# Designing a nanobody against an HTH LytTR-type domain

A helical glutamate, its acidic side chain facing the nanobody, marks the binding site on this HTH LytTR-type domain-containing protein from Prevotellaceae. All structures and binding outcomes here are computer predictions, untested by experiment.

Target sequence: MDKKYILLSNSNTLIKIPIECLVCIMSDGSYSIVSLIDRTTYTFSFNLHSFEIFLESQLGLESQKFIRVGKSLIVNSEYIFSIDIQKQEIVLSDHEMRIKLHQKASKEALKELKSIIEESINKKRIKI

Starting nanobody: EVQLVESGGGLVQAGGSLRLSCVASGITKHLKSAAWYRQPPGNERDWVATIFGDTTVPADSVKGRFTVSRDNAKNTLYLQMNSLEPEDTATYYCWDNNRRIWGQGTLVTVSS

A model of the two together, with the target as the first chain:
Amino acid sequence: MDKKYILLSNSNTLIKIPIECLVCIMSDGSYSIVSLIDRTTYTFSFNLHSFEIFLESQLGLESQKFIRVGKSLIVNSEYIFSIDIQKQEIVLSDHEMRIKLHQKASKEALKELKSIIEESINKKRIKI
Amino acid sequence: EVQLVESGGGLVQAGGSLRLSCVASGITKHLKSAAWYRQPPGNERDWVATIFGDTTVPADSVKGRFTVSRDNAKNTLYLQMNSLEPEDTATYYCWDNNRRIWGQGTLVTVSS
């Protein structure tokens, strides 16, 4: 009960991923590339929309920590280290700074993501 | 400003049906990626069903009984609930995944 997992499969692979190990999912057109905290990657033929449904159907409410960023990226919000709109860059890192992943996204997508994160923080602070 | 307002909840006998509505206001684009969740009394909010475009996916617990649909002209998401059971008693919430907002919920009570 302490951990939630997602099951992913393709014709050759079945993996069971603890959600805390899942850092981001990136699309390169027809494929989705899943990146884990140990820098392992897995490639699936699902598009990101199908992946979002997969997350919601398997994780329910817990899926909301995974945020769609533009057309090509889903990030685990717990790994967001920095957002730089002008550089069109998001940096994902664990709390121990053992991993740093740099991903590109449009300025509009990053503005939206930054707003989502700021709203979450503001609601918590207002309720002091 | 975007708001979601659920309606259609109420008291219904076991075996009955209800249709819930979720009207989105203040948006310029349709509810493209959206879902229904429910929160039974004293429990956590659980996923019920998702719609994206023409694809719908229900949770196993409601498969065959609940149907999600959308009317883009009215910016409205529907949940048709059939063969209701007392275990379906909950507050039902609409979720817009693109804008990441919740509605305020509508209470459904199913009596035996």

Numbering runs sequentially along each chain rather than following an antibody scheme. The glutamate is the target's Glu56, which accepts hydrogen bonds from the nanobody's Tyr37 and Thr50. The starting nanobody is the first lead, and each design mutates the current lead and is compared with it.

## Design 1

Problem: What does leucine in place of Arg100, in CDR3, do?

Solution: The nanobody is predicted to bind far more weakly. Arg100 hydrogen-bonds to the backbone of the target's Gln64 and lies against Gln64, Ile67 and Ile116. Leucine's side chain cannot donate that bond, and no reliable pose emerges.

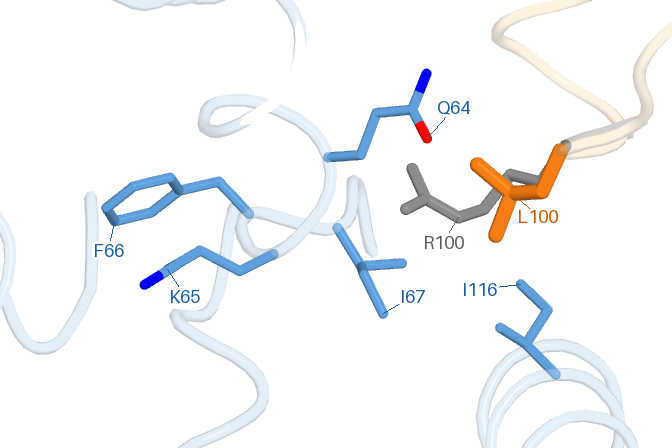
Leucine in place of Arg100, overlaid on the lead's pose near target Gln64, Ile67 and Ile116, with the old side chain gray, the new one orange and the target blue. Dashes in these pictures mark polar contacts in a single prediction; the text counts only contacts that most of the models share.

## Design 2

Problem: How does serine in place of Arg100 fare?

Solution: It underperforms badly in silico, leaving the binding mode uncertain. Serine can donate a hydrogen bond, but is probably too short to reach the target's Gln64 backbone or cover the isoleucines.

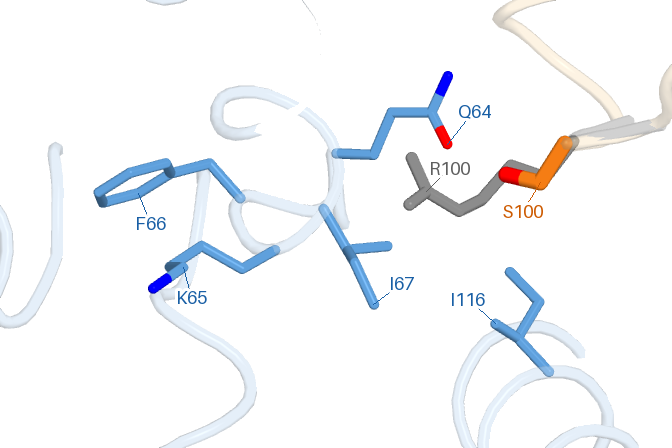
Serine in place of Arg100, overlaid on the lead's pose near target Gln64, Ile67 and Ile116.

## Design 3

Problem: What about tyrosine in place of Arg100?

Solution: The modelled interaction gets much weaker, with no dependable pose. Tyrosine offers size and a hydroxyl, but its rigid, uncharged ring may be unable to follow arginine's path to the target's Gln64.

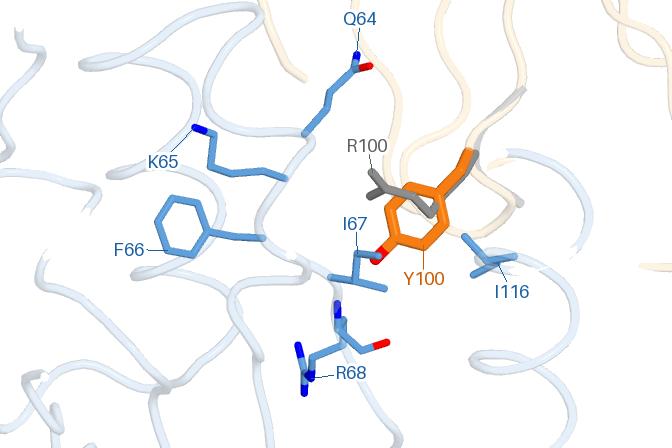
Tyrosine in place of Arg100, overlaid on the lead's pose near target Gln64, Ile67 and Ile116.

## Design 4

Problem: What follows from serine in place of Ala35, in CDR1?

Solution: The nanobody is predicted to bind far more tightly and becomes the current lead. Alanine only grazes the target's Glu56, whereas serine hydrogen-bonds to it, plausibly satisfying the carboxylate with little added bulk. The nanobody's Phe52 also gains contact with the target's Ile53.

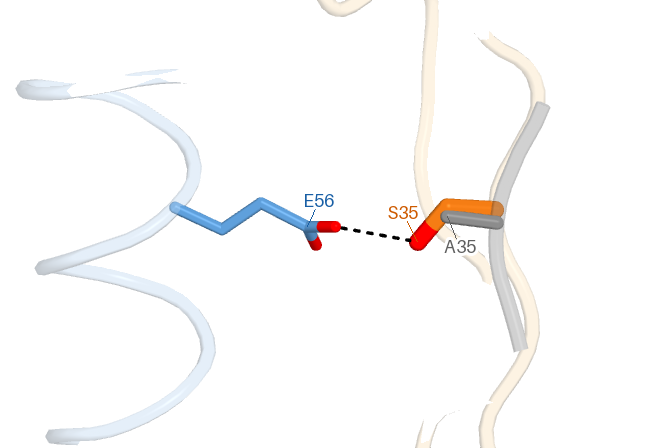
Serine in place of Ala35, beside target Glu56.

## Design 5

Problem: How do tyrosine in place of Ser33 and histidine in place of Phe52 perform together?

Solution: The pair outperforms the current lead in silico and is carried forward. Tyr33 rests against the target's Glu52, where serine had no lasting contact. His52, in CDR2, keeps phenylalanine's packing against the target's His49 and Ile53, while its polar ring adds hydrogen bonds to His49 and Glu52. The nanobody's Asn97 also gains a bond to target Glu56. Either mutation, or both, could be responsible.

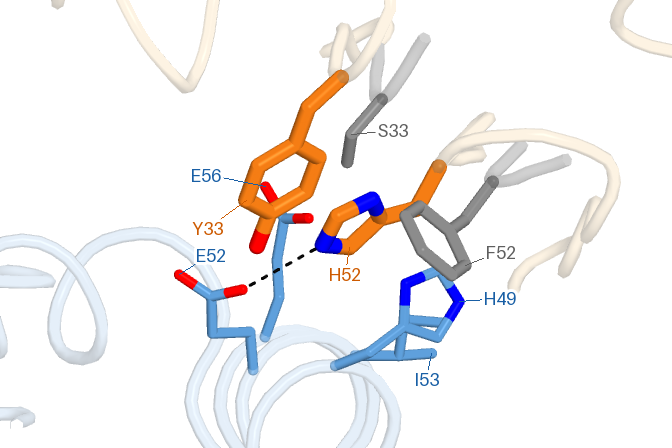
Tyrosine in place of Ser33 and histidine in place of Phe52, with target His49, Glu52, Ile53 and Glu56.

## Design 6

Problem: What is the effect of leucine in place of Ser35?

Solution: Predicted binding is much weaker. Nonpolar packing replaces serine's hydrogen bond to the target's Glu56. The nanobody's Tyr33 gains a bond to that glutamate, but Tyr37 loses its own, along with its packing on target Glu56 and Gly60. Leucine's bulk probably disrupts the arrangement.

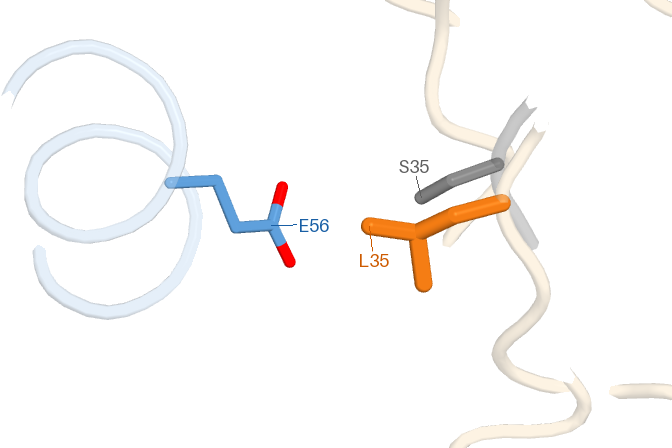
Leucine in place of Ser35, beside target Glu56.

## Design 7

Problem: What happens with phenylalanine in place of Asn97 and tryptophan in place of Arg100?

Solution: The design falls far behind in silico. Phe97 lies against the target's Glu56, and Trp100 against its Gln64, Ile67 and Ile116, but the hydrogen bonds to Glu56 and the Gln64 backbone disappear from these positions. Aromatic packing seems a poor substitute, though the two effects cannot be separated.

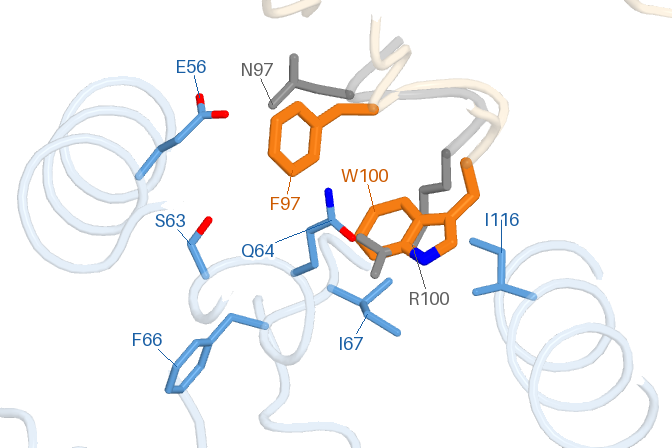
Phenylalanine in place of Asn97 and tryptophan in place of Arg100, with target Glu56, Gln64, Ile67 and Ile116.

## Design 8

Problem: How does aspartate in place of Ser35 fare?

Solution: The modelled interaction weakens sharply, and no convincing pose remains. A hydroxyl that bonds to the target's Glu56 becomes a carboxylate, which probably repels it.

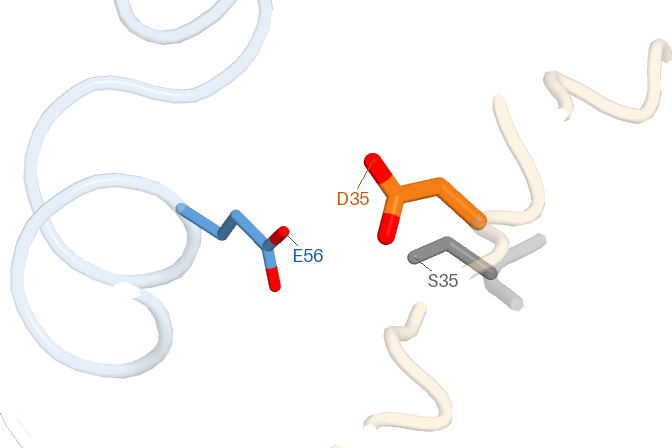
Aspartate in place of Ser35, beside target Glu56.

## Design 9

Problem: What does aspartate in place of Thr50, in CDR2, do?

Solution: This design is also predicted to bind far more weakly, and its pose is uncertain. Threonine hydrogen-bonds to the target's Glu56, so aspartate again puts like charges together, the likely cause.

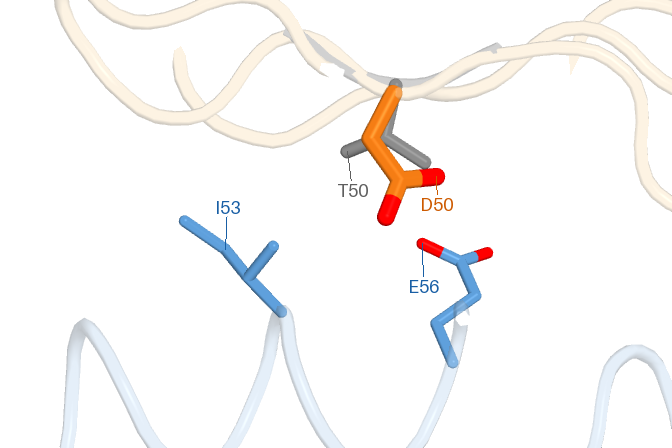
Aspartate in place of Thr50, overlaid on the lead's pose near target Ile53 and Glu56.

## Design 10

Problem: What comes of glutamate in place of Ser35 and tyrosine in place of Trp95?

Solution: The pair underperforms severely in silico, without a trustworthy pose. Glu35 brings an acid to where serine bonds with the target's Glu56, and Tyr95 shrinks the ring that rests on the target's Gln64. Design 8 makes the acid a suspect, but tyrosine's share is unknown.

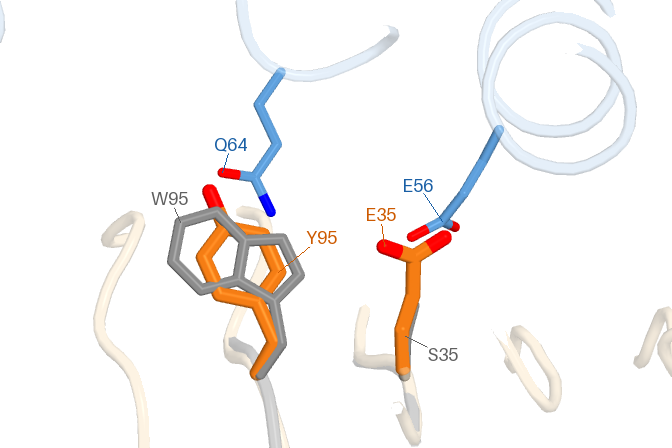
Glutamate in place of Ser35 and tyrosine in place of Trp95, overlaid on the lead's pose near target Glu56 and Gln64.

## Design 11

Problem: What results from methionine in place of Ala34 and alanine in place of Ser35?

Solution: Predicted binding is about the same, so the current lead stays. Neither residue at position 34 keeps contact with the target. Ser35's hydrogen bond to target Glu56 goes, as does Asn97's, but the nanobody's Tyr33 now bonds to Glu56 and the target's Glu52 backbone. Tyr33, absent when serine first helped, may be compensating.

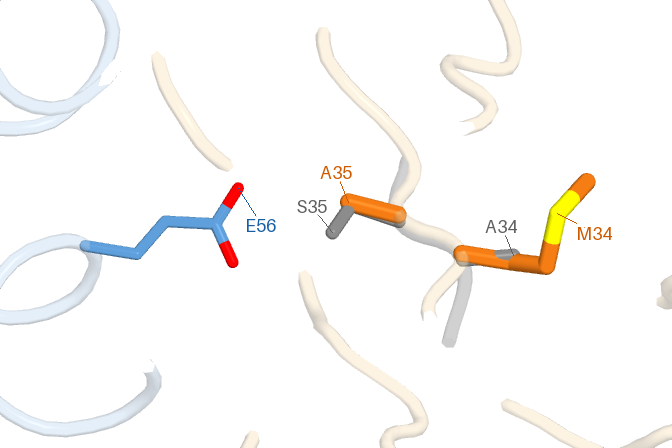
Methionine in place of Ala34 and alanine in place of Ser35, with target Glu56.

## Design 12

Problem: What happens with glycine in place of Arg100?

Solution: The modelled interaction becomes far weaker. Glycine merely brushes the target's Lys123, giving up the Gln64 backbone bond and the packing on Ile67 and Ile116. The nanobody's Tyr37 gains a bond to the target's Gly60 backbone, apparently too little to compensate.

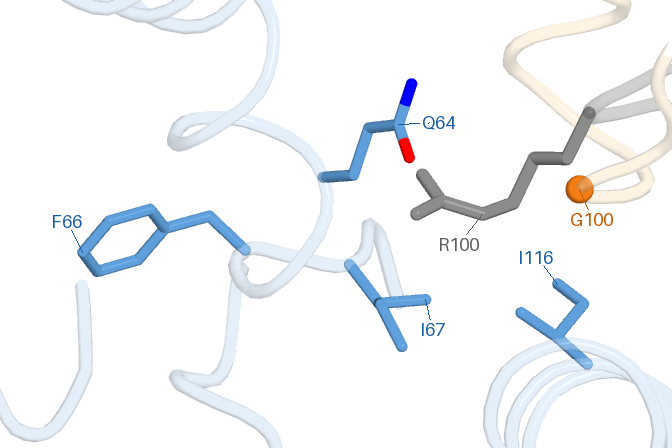
Glycine in place of Arg100, with target Gln64, Ile67 and Ile116.

## Design 13

Problem: How does arginine in place of Asn97, in CDR3, perform?

Solution: It is predicted to bind more weakly. Asparagine's hydrogen bond to the target's Glu56 becomes a salt bridge, and arginine also lies against the target's Glu52. The nanobody's Tyr33 loses its contact there, so crowding may outweigh the charge attraction.

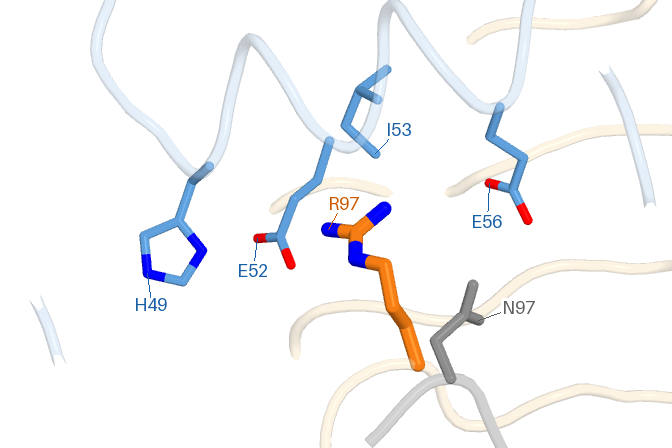
Arginine in place of Asn97, with target Glu52 and Glu56.

## Design 14

Problem: What does leucine in place of Thr50 do?

Solution: The modelled interaction gets stronger, making this the current lead. Leucine gives up threonine's hydrogen bond to the target's Glu56 but packs against both Glu56 and Ile53. The nanobody's Tyr33 gains bonds to Glu56 and the target's Glu52 backbone. The likely benefit is hydrophobic cover for Ile53 while other donors satisfy Glu56.

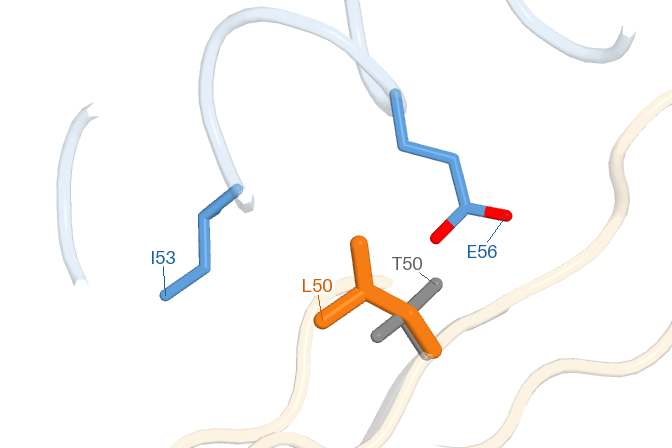
Leucine in place of Thr50, with target Ile53 and Glu56.

## Design 15

Problem: What follows from alanine in place of Tyr33 and glycine in place of Val57?

Solution: The pair underperforms in silico. Ala33 loses tyrosine's contacts with the target's Glu52 and Glu56, and Gly57 loses valine's light touch on the target's Ile53 and Ser57. The nanobody's His52 switches its hydrogen bonds from target His49 and Glu52 to Glu56. Losing tyrosine looks more costly, but neither mutation is tested alone.

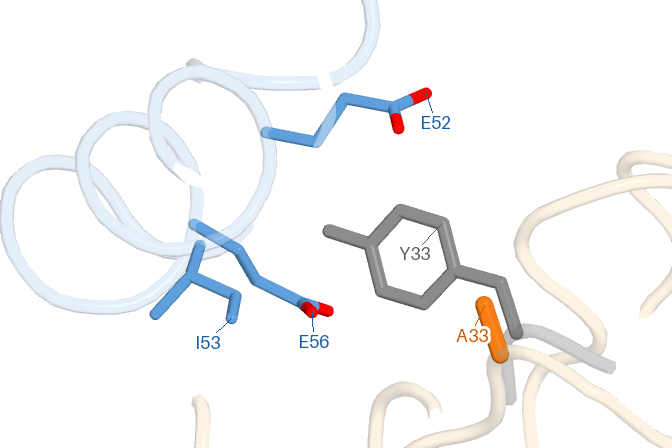
Alanine in place of Tyr33, with target Glu52, Ile53 and Glu56.

## Design 16

Problem: What about glutamate in place of Leu50?

Solution: Predicted binding weakens greatly, and no reliable pose is found. A hydrocarbon against the target's Ile53 and Glu56 becomes an acid, which probably suits neither neighbor, echoing aspartate at this position.

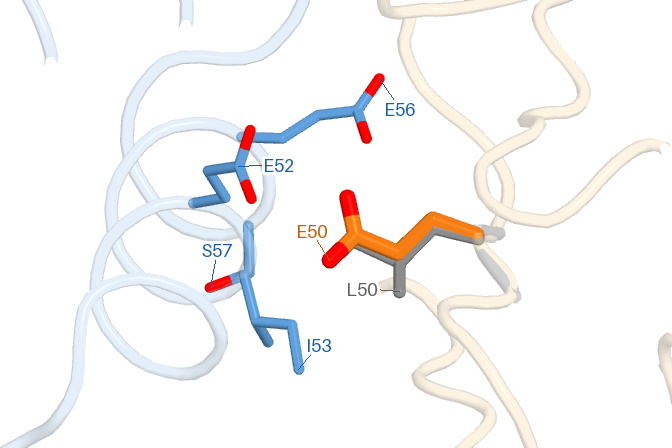
Glutamate in place of Leu50, overlaid on the lead's pose near target Ile53 and Glu56.

## Design 17

Problem: How do arginine in place of Ser35 and tyrosine in place of Gly53 fare?

Solution: They underperform by a wide margin in silico, leaving the pose unresolved. Serine bonds to the target's Glu56, while glycine only skims its His49. Arginine complements the glutamate's charge, but either large replacement may simply not fit.

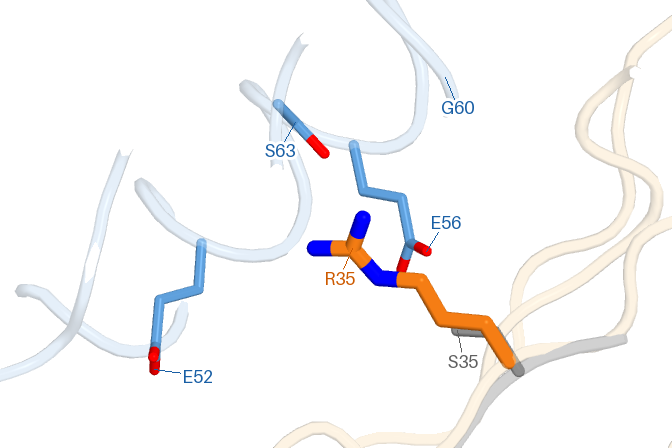
Arginine in place of Ser35, overlaid on the lead's pose near target Glu52, Glu56 and Gly60.

## Design 18

Problem: What happens with tyrosine in place of Ser35 and tyrosine in place of His52?

Solution: The nanobody is predicted to bind much more weakly, with no credible pose. Larger rings replace the residues that bond to the target's Glu56, His49 and Glu52. Crowding at position 35 would fit the leucine result, but position 52 may contribute too.

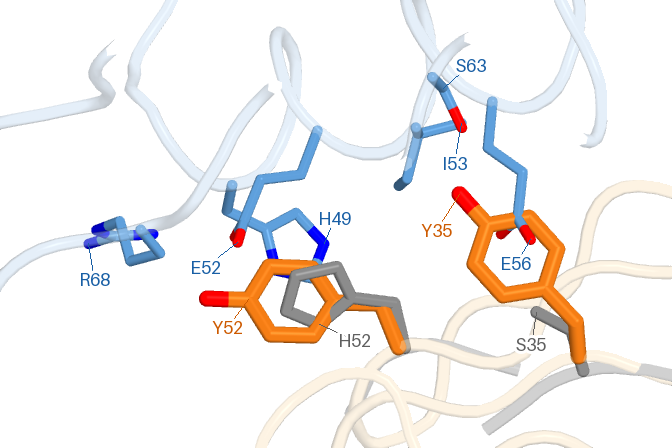
Tyrosines in place of Ser35 and His52, overlaid on the lead's pose near target His49, Glu52, Ile53 and Glu56.

## What this target wants from a binder

Design 14 is the best overall, carrying Tyr33, Ser35, Leu50 and His52. It is predicted to bind far more tightly than the starting nanobody, with a confidently modelled interface.

Final nanobody: EVQLVESGGGLVQAGGSLRLSCVASGITKHLKYASWYRQPPGNERDWVALIHGDTTVPADSVKGRFTVSRDNAKNTLYLQMNSLEPEDTATYYCWDNNRRIWGQGTLVTVSS

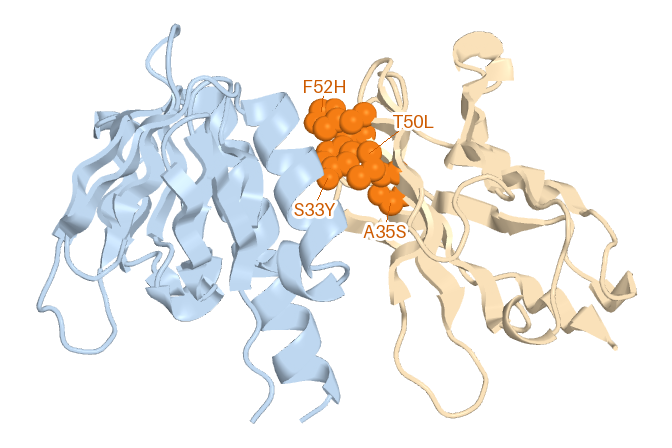
The final complex, with the target pale blue, the nanobody pale orange and the side chains that differ from the start as orange spheres.

The predictions favor neutral hydrogen-bond donors around the target's Glu56, supplied by the nanobody's Tyr33, Ser35 and Tyr37. Position 35 does best with a small side chain: serine, or alanine in a design where Tyr33 bonds to the glutamate. Position 50 favors leucine against the target's Ile53, and His52, introduced together with Tyr33, offers a polar ring to the target's His49 and Glu52.

Position 100 favors arginine over every replacement tried, probably because it both reaches the target's Gln64 backbone and covers Ile67 and Ile116. The nanobody's Trp47, Trp95 and Trp102 add aromatic packing on the target's Ser57, Gln64 and Leu61, respectively, though none is tested alone.

The predictions argue against acids at nanobody positions 35 and 50, bulk at 35, and trading Asn97 for arginine, even though it forms a salt bridge.